Student: The starting design is an 81-residue minibinder against the signal recognition particle 9 kDa protein from Pancrustacea.

Target: MTFVPNWEEFEKAAEMLYLQDPINTRYSVKYSHSKGAFNVKITDNKKCLQYKTEVQQDVRKIDKFMSNLLRHMASNDN

Starting design: EKLWRIDSATYYEFKGNPVAVVTLKSDDDDAIITLFAFKAVVTESDLKQVLRDVGEEPNIVGAPEVIKLQKVKKPPKFNFQ

Predicted starting complex, target first:
Amino acid sequence: MTFVPNWEEFEKAAEMLYLQDPINTRYSVKYSHSKGAFNVKITDNKKCLQYKTEVQQDVRKIDKFMSNLLRHMASNDN
Amino acid sequence: EKLWRIDSATYYEFKGNPVAVVTLKSDDDDAIITLFAFKAVVTESDLKQVLRDVGEEPNIVGAPEVIKLQKVKKPPKFNFQ
Repeated sequence: MTFVPNWEEFEKAAEMLYLQDPINTRYSVKYSHSKGAFNVKITDNKKCLQYKTEVQQDVRKIDKFMSNLLRHMASNDN
Repeated sequence: EKLWRIDSATYYEFKGNPVAVVTLKSDDDDAIITLFAFKAVVTESDLKQVLRDVGEEPNIVGAPEVIKLQKVKKPPKFNFQ
């Protein structure tokens, strides 16, 4: 399990992991209102990357990342 | 012991690629976990593994062995109230 403290590094590493094996890759977001914390994780059962933030505004970055990941899927299926 | 329940279980297709979106809610706090899987089939084992991955106990109530996914036309958005 690898914690990536920088969002931009996490985003790039997560994209690379997804592209290697898209079918077996899963992505999870844990949120706690009382703690105001987001824990974003991506894994393919071998490697696990996660990013934690306590900045609520980061939900927009997370949502945008998920949308971009889906667009990569569509482009690769051309 | 923290117990998790399925709040929603959907899938959608994006240019022919299935994306499963399953949301789990905790009974003991206000925590929400959303799983995105790029496959058409999600099992209870998949959900338990997601809980283990985030450091939670894999206790899910009311989940069948294979999770029934409801098809939706658009990707669900995160709604963290």

How does it sit?

Tutor: The structures are modelled, so every effect on binding is a prediction, not a measurement. The binder's third strand pairs with the target's strand at Tyr27, Val29 and Tyr31. Binder Tyr12, Phe14 and Val19 cover a target helix around Leu70, while binder Asp53 forms a salt bridge with target Arg26.

Student: What happens on changing binder phenylalanine 14 to proline?

Tutor: It is predicted to strengthen binding and becomes the running best. Phenylalanine in this loop touches target Leu70, Arg71 and Ala74. Proline keeps only Ala74, but binder Pro75 now reaches target Leu70. Proline's restricted backbone may steady the loop.

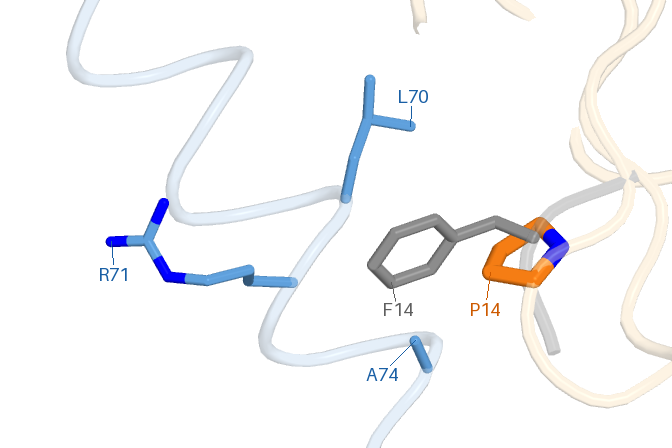
Phenylalanine 14 (gray) to proline (orange), with target Leu70, Arg71 and Ala74 in blue. In every panel, a dashed line is a polar contact in that particular model; a bond that most other predictions lack is treated as absent in the text.

Student: And glutamine 81 to aspartate?

Tutor: That is predicted to be neutral and is not kept. Either residue at the binder's tip only grazes target His33 and Gln56, so the added charge has little to engage.

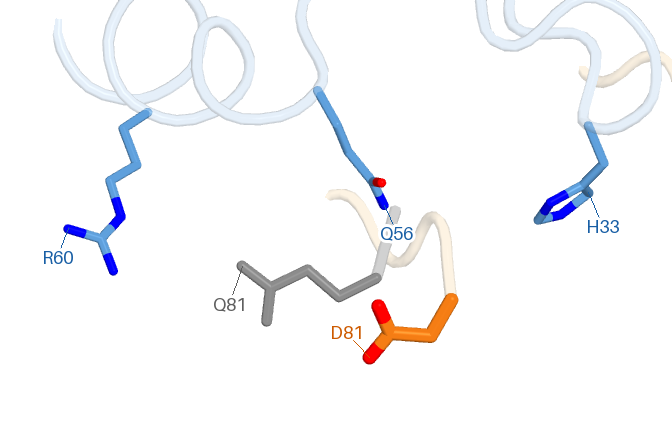
Glutamine 81 to aspartate, with target His33, Gln56 and Arg60.

Student: What about phenylalanine 80 to lysine?

Tutor: It ranks about the same, so phenylalanine stays. The ring, in the binder's tail, lies against target Tyr31, Phe38 and Val59, whereas lysine finds no lasting partner. The contacts don't explain why that loss is tolerated.

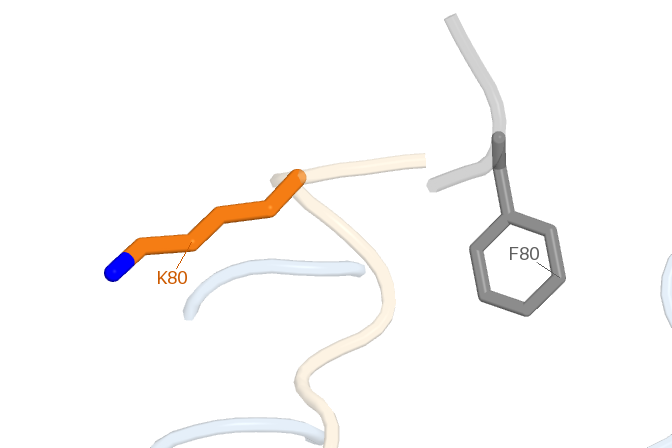
Phenylalanine 80 to lysine, with the old binder overlaid on the new pose.

Student: Threonine 34 to valine?

Tutor: No change in binding is expected, and threonine remains. Both residues pair with target Val29 through backbone hydrogen bonding, and both have the branched shape that suits a strand.

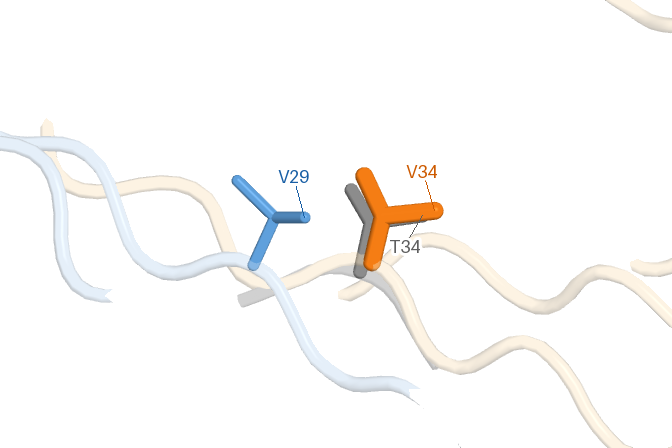
Threonine 34 to valine, with target Val29.

Student: How do lysine 15 to arginine and leucine 35 to phenylalanine fare together?

Tutor: The pair is predicted to be neutral and is set aside. Loop position 15 stays positive and trades target Ala74 for Ser75. On the third strand, phenylalanine rests against target Arg26 just as leucine does, gaining no new partner.

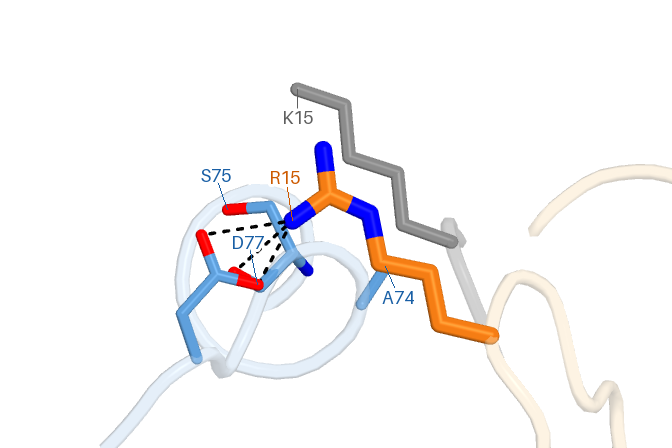
Lysine 15 to arginine, with target Ala74, Ser75 and Asp77.

Student: What of phenylalanine 80 to leucine?

Tutor: It ranks level with the running best, which stands. Leucine keeps hydrophobic contact with target Phe38 and Val59 but loses Tyr31. As with lysine, the ring appears dispensable.

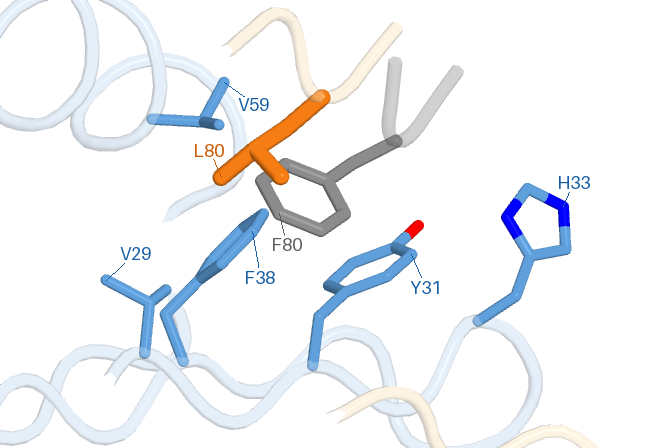
Phenylalanine 80 to leucine, with target Tyr31, Phe38 and Val59.

Student: And lysine 77 to asparagine?

Tutor: Predicted binding is essentially unchanged, so lysine stays. This tail residue loses its contact with target Asp63, suggesting that those opposite charges contribute little.

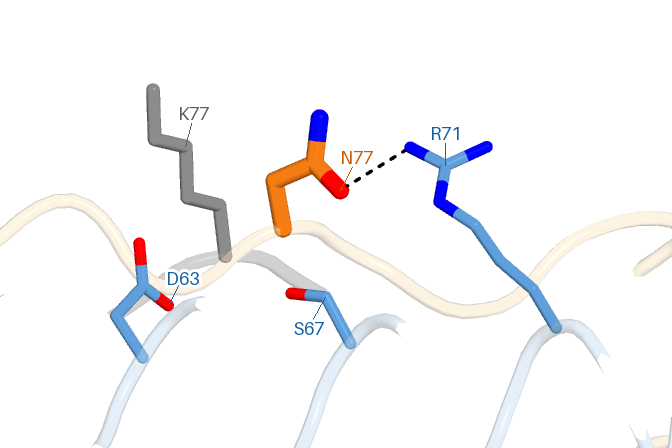
Lysine 77 to asparagine, with target Asp63, Ser67 and Arg71.

Student: What about aspartate 29 to glycine with phenylalanine 38 to asparagine?

Tutor: This is expected to be a far stronger binder, and both edits enter the running best. In the loop after the third strand, phenylalanine touches target Tyr18, Thr25 and Met73. Asparagine instead hydrogen-bonds to Tyr18 and the Met73 backbone, so a small polar group may suit this spot. Binder Asp29 has no stable contact, and glycine only brushes target His33. The trial cannot divide the credit between the edits.

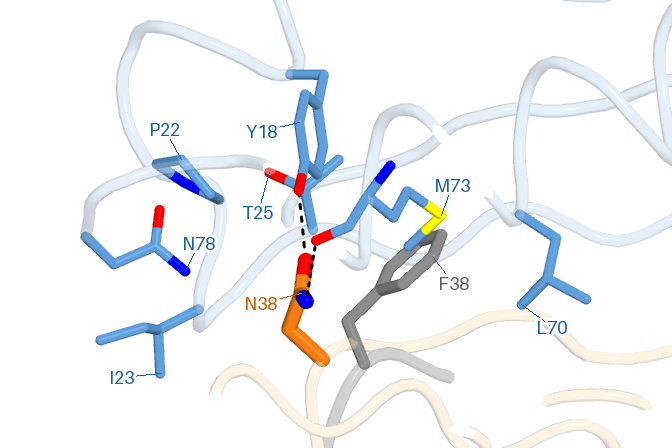
Phenylalanine 38 to asparagine, with target Tyr18, Thr25 and Met73.

Student: Proline 14 to glycine, together with valine 54 to phenylalanine?

Tutor: The combination is predicted to weaken binding and is dropped. On the binder's helix, valine touches target Lys30, while phenylalanine spreads over a patch including Arg26, Ser28 and Lys41 as the pose shifts. Glycine nearly loses target Ala74 and may loosen its loop, but this trial alone cannot assign blame.

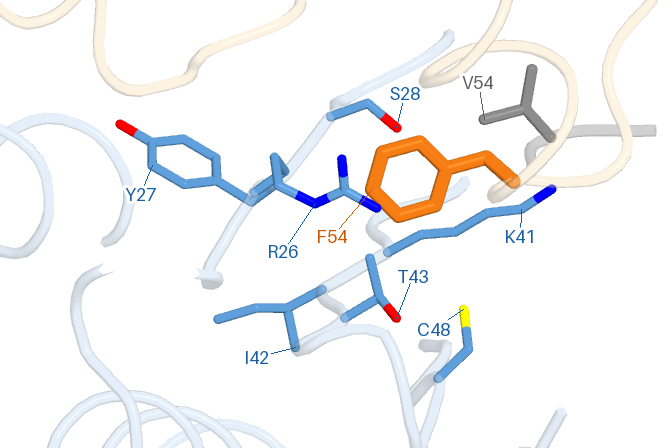
Valine 54 to phenylalanine, with target Arg26, Ser28, Lys41 and Cys48.

Student: How about leucine 35 to glutamate with proline 76 to alanine?

Tutor: They are predicted to be neutral together, and neither is kept. Position 35 leaves target Arg26, pairs with the Tyr27 backbone and meets Met66 and Leu70. In the tail, alanine loses proline's contact with target Leu70. Gains and losses may cancel.

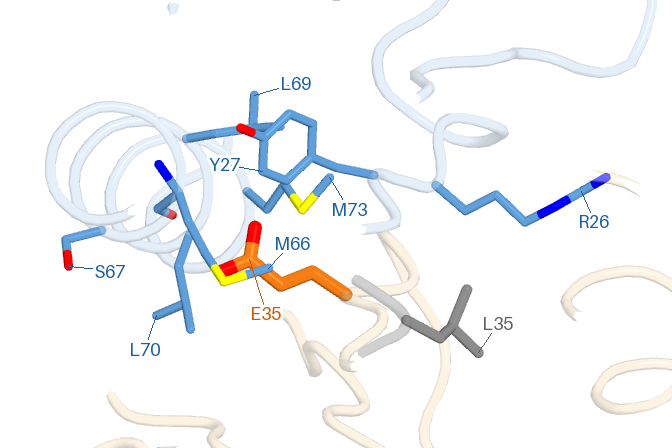
Leucine 35 to glutamate, with target Arg26, Tyr27, Met66 and Leu70.

Student: What does asparagine 38 to tyrosine do?

Tutor: It is expected to hurt, so asparagine stays. The hydrogen bonds to target Tyr18 and Met73 vanish, tyrosine merely skims Ile23, and the binder shifts. This supports the inference that a small polar residue fits here better than an aromatic one.

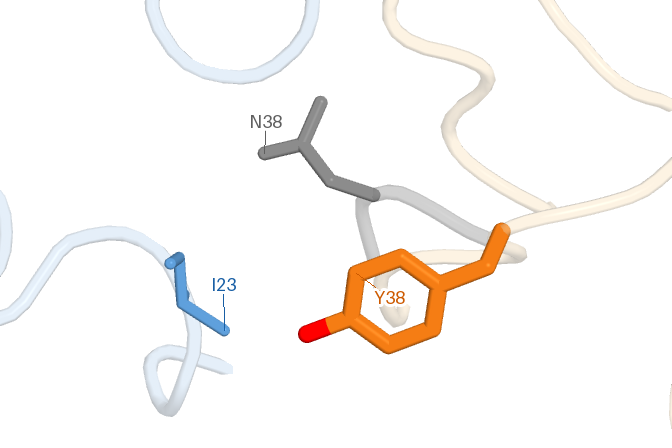
Asparagine 38 to tyrosine, with target Ile23 and the old binder overlaid on the new pose.

Student: And valine 54 to methionine plus phenylalanine 80 to tyrosine?

Tutor: That variant ranks about the same and is not carried forward. Methionine extends beyond target Lys30 to neighbours including Ser28, Asn39 and Lys41, while tyrosine retains target Tyr31 and Phe38. Touching more residues does not guarantee a better prediction.

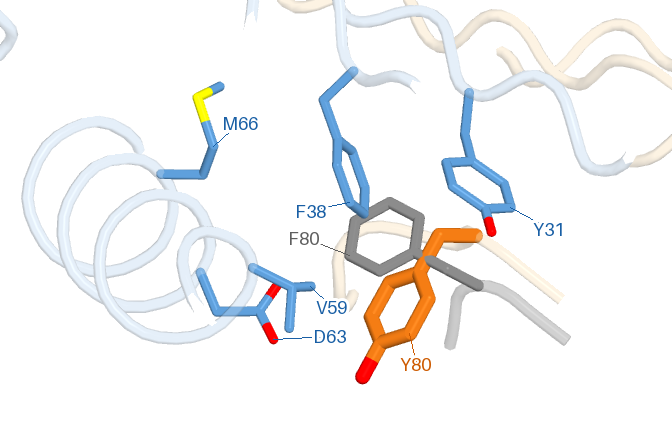
Phenylalanine 80 to tyrosine, with target Tyr31, Phe38 and Val59.

Student: Alanine 37 to glutamine?

Tutor: It is predicted to be deleterious, and alanine remains. Alanine sits lightly by target Thr25, Arg26 and Met73, whereas glutamine presses against Tyr18, Pro22 and Met73. At the strand's other end, binder Asp30 loses hydrogen bonds to target His33 and Ser34, so the extra bulk may disturb the pairing.

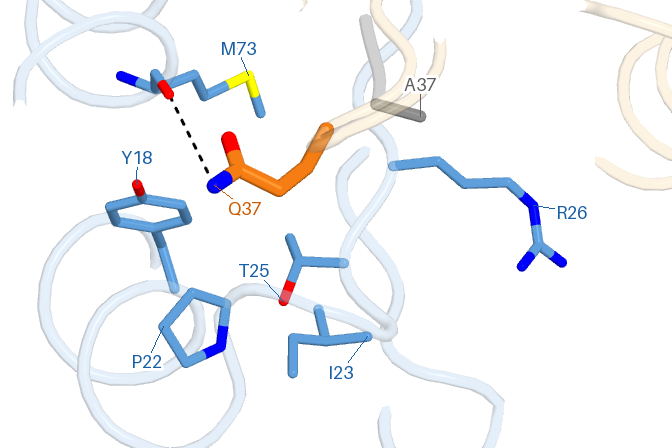
Alanine 37 to glutamine, with target Tyr18, Pro22 and Met73.

Student: What about asparagine 17 to arginine with valine 50 to leucine?

Tutor: Together they are expected to make little difference, and the running best holds. Loop position 17 swaps target Ala74 for Asn76. Helix position 50 gives up only faint contact with target Arg26 and Ser28.

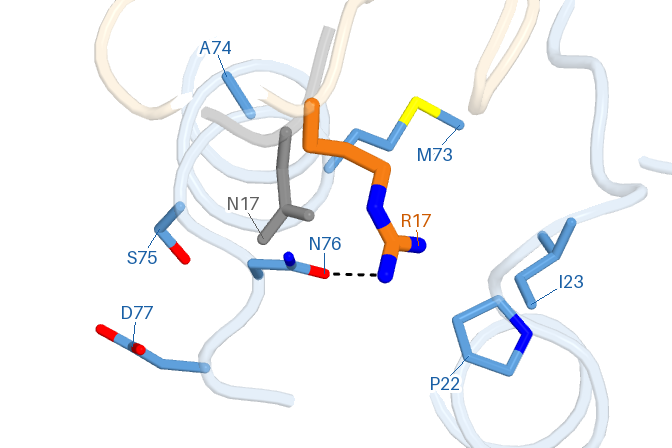
Asparagine 17 to arginine, with target Ala74 and Asn76.

Student: And valine 54 to phenylalanine alone?

Tutor: It is predicted to be beneficial and joins the running best. The ring keeps target Lys30 and adds Ser28, Asn39 and Lys41, plausibly exploiting the lysines' hydrocarbon stems. That points to Gly14 as the liability in the earlier pair, at least alongside this ring.

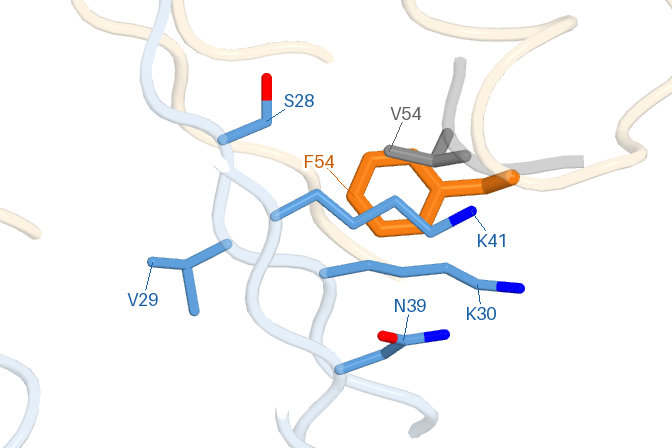
Valine 54 to phenylalanine, with target Ser28, Lys30, Asn39 and Lys41.

Student: What happens with aspartate 53 to leucine?

Tutor: It is predicted to weaken binding greatly, so aspartate stays. Leucine keeps this helix position's backbone hydrogen bond to target Lys41 and touches Thr43 and Cys48, but loses the salt bridge to Arg26. Nonpolar contact apparently cannot replace that charge pair.

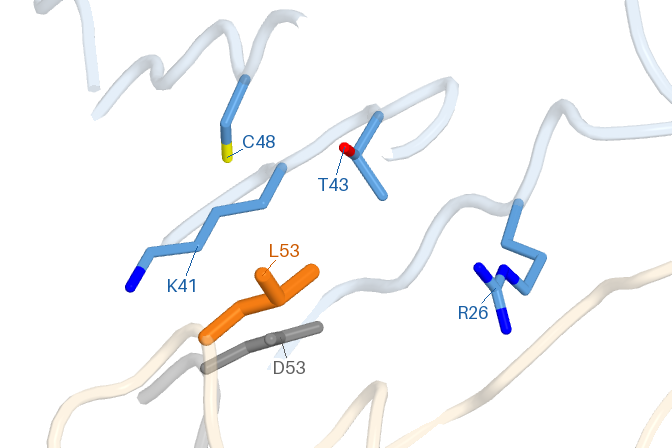
Aspartate 53 to leucine, with target Arg26, Lys41, Thr43 and Cys48.

Student: Which design is best overall?

Tutor: The one carrying Pro14, Gly29, Asn38 and Phe54. It ranks far better than the start, and its interface is predicted with confidence.

Final design: EKLWRIDSATYYEPKGNPVAVVTLKSDDGDAIITLFANKAVVTESDLKQVLRDFGEEPNIVGAPEVIKLQKVKKPPKFNFQ

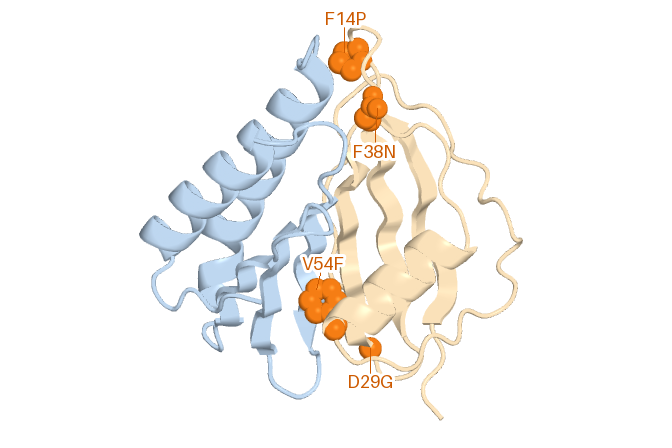
The final complex, with the target pale blue, the binder pale orange and side chains that differ from the start as orange spheres.

Student: So what does this target want from a binder?

Tutor: The predictions favor a strand paired along target Thr25 to Tyr31, with nonpolar binder residues such as Val19 and Leu35 covering the target helix around Leu70 and Met73. On the binder's helix, they favor aspartate at 53 facing target Arg26, and phenylalanine at 54 against target Lys30 and Lys41.

They also favor proline at binder position 14, a small residue at 37, and asparagine at 38 together with glycine at 29. In the final model, though, Asn38 simply rests against target Ile23, so its earlier hydrogen bonds may not be the explanation. The binder's tail tolerates varied side chains. The choices to avoid are leucine at 53, glutamine at 37, tyrosine at 38 and probably glycine at 14.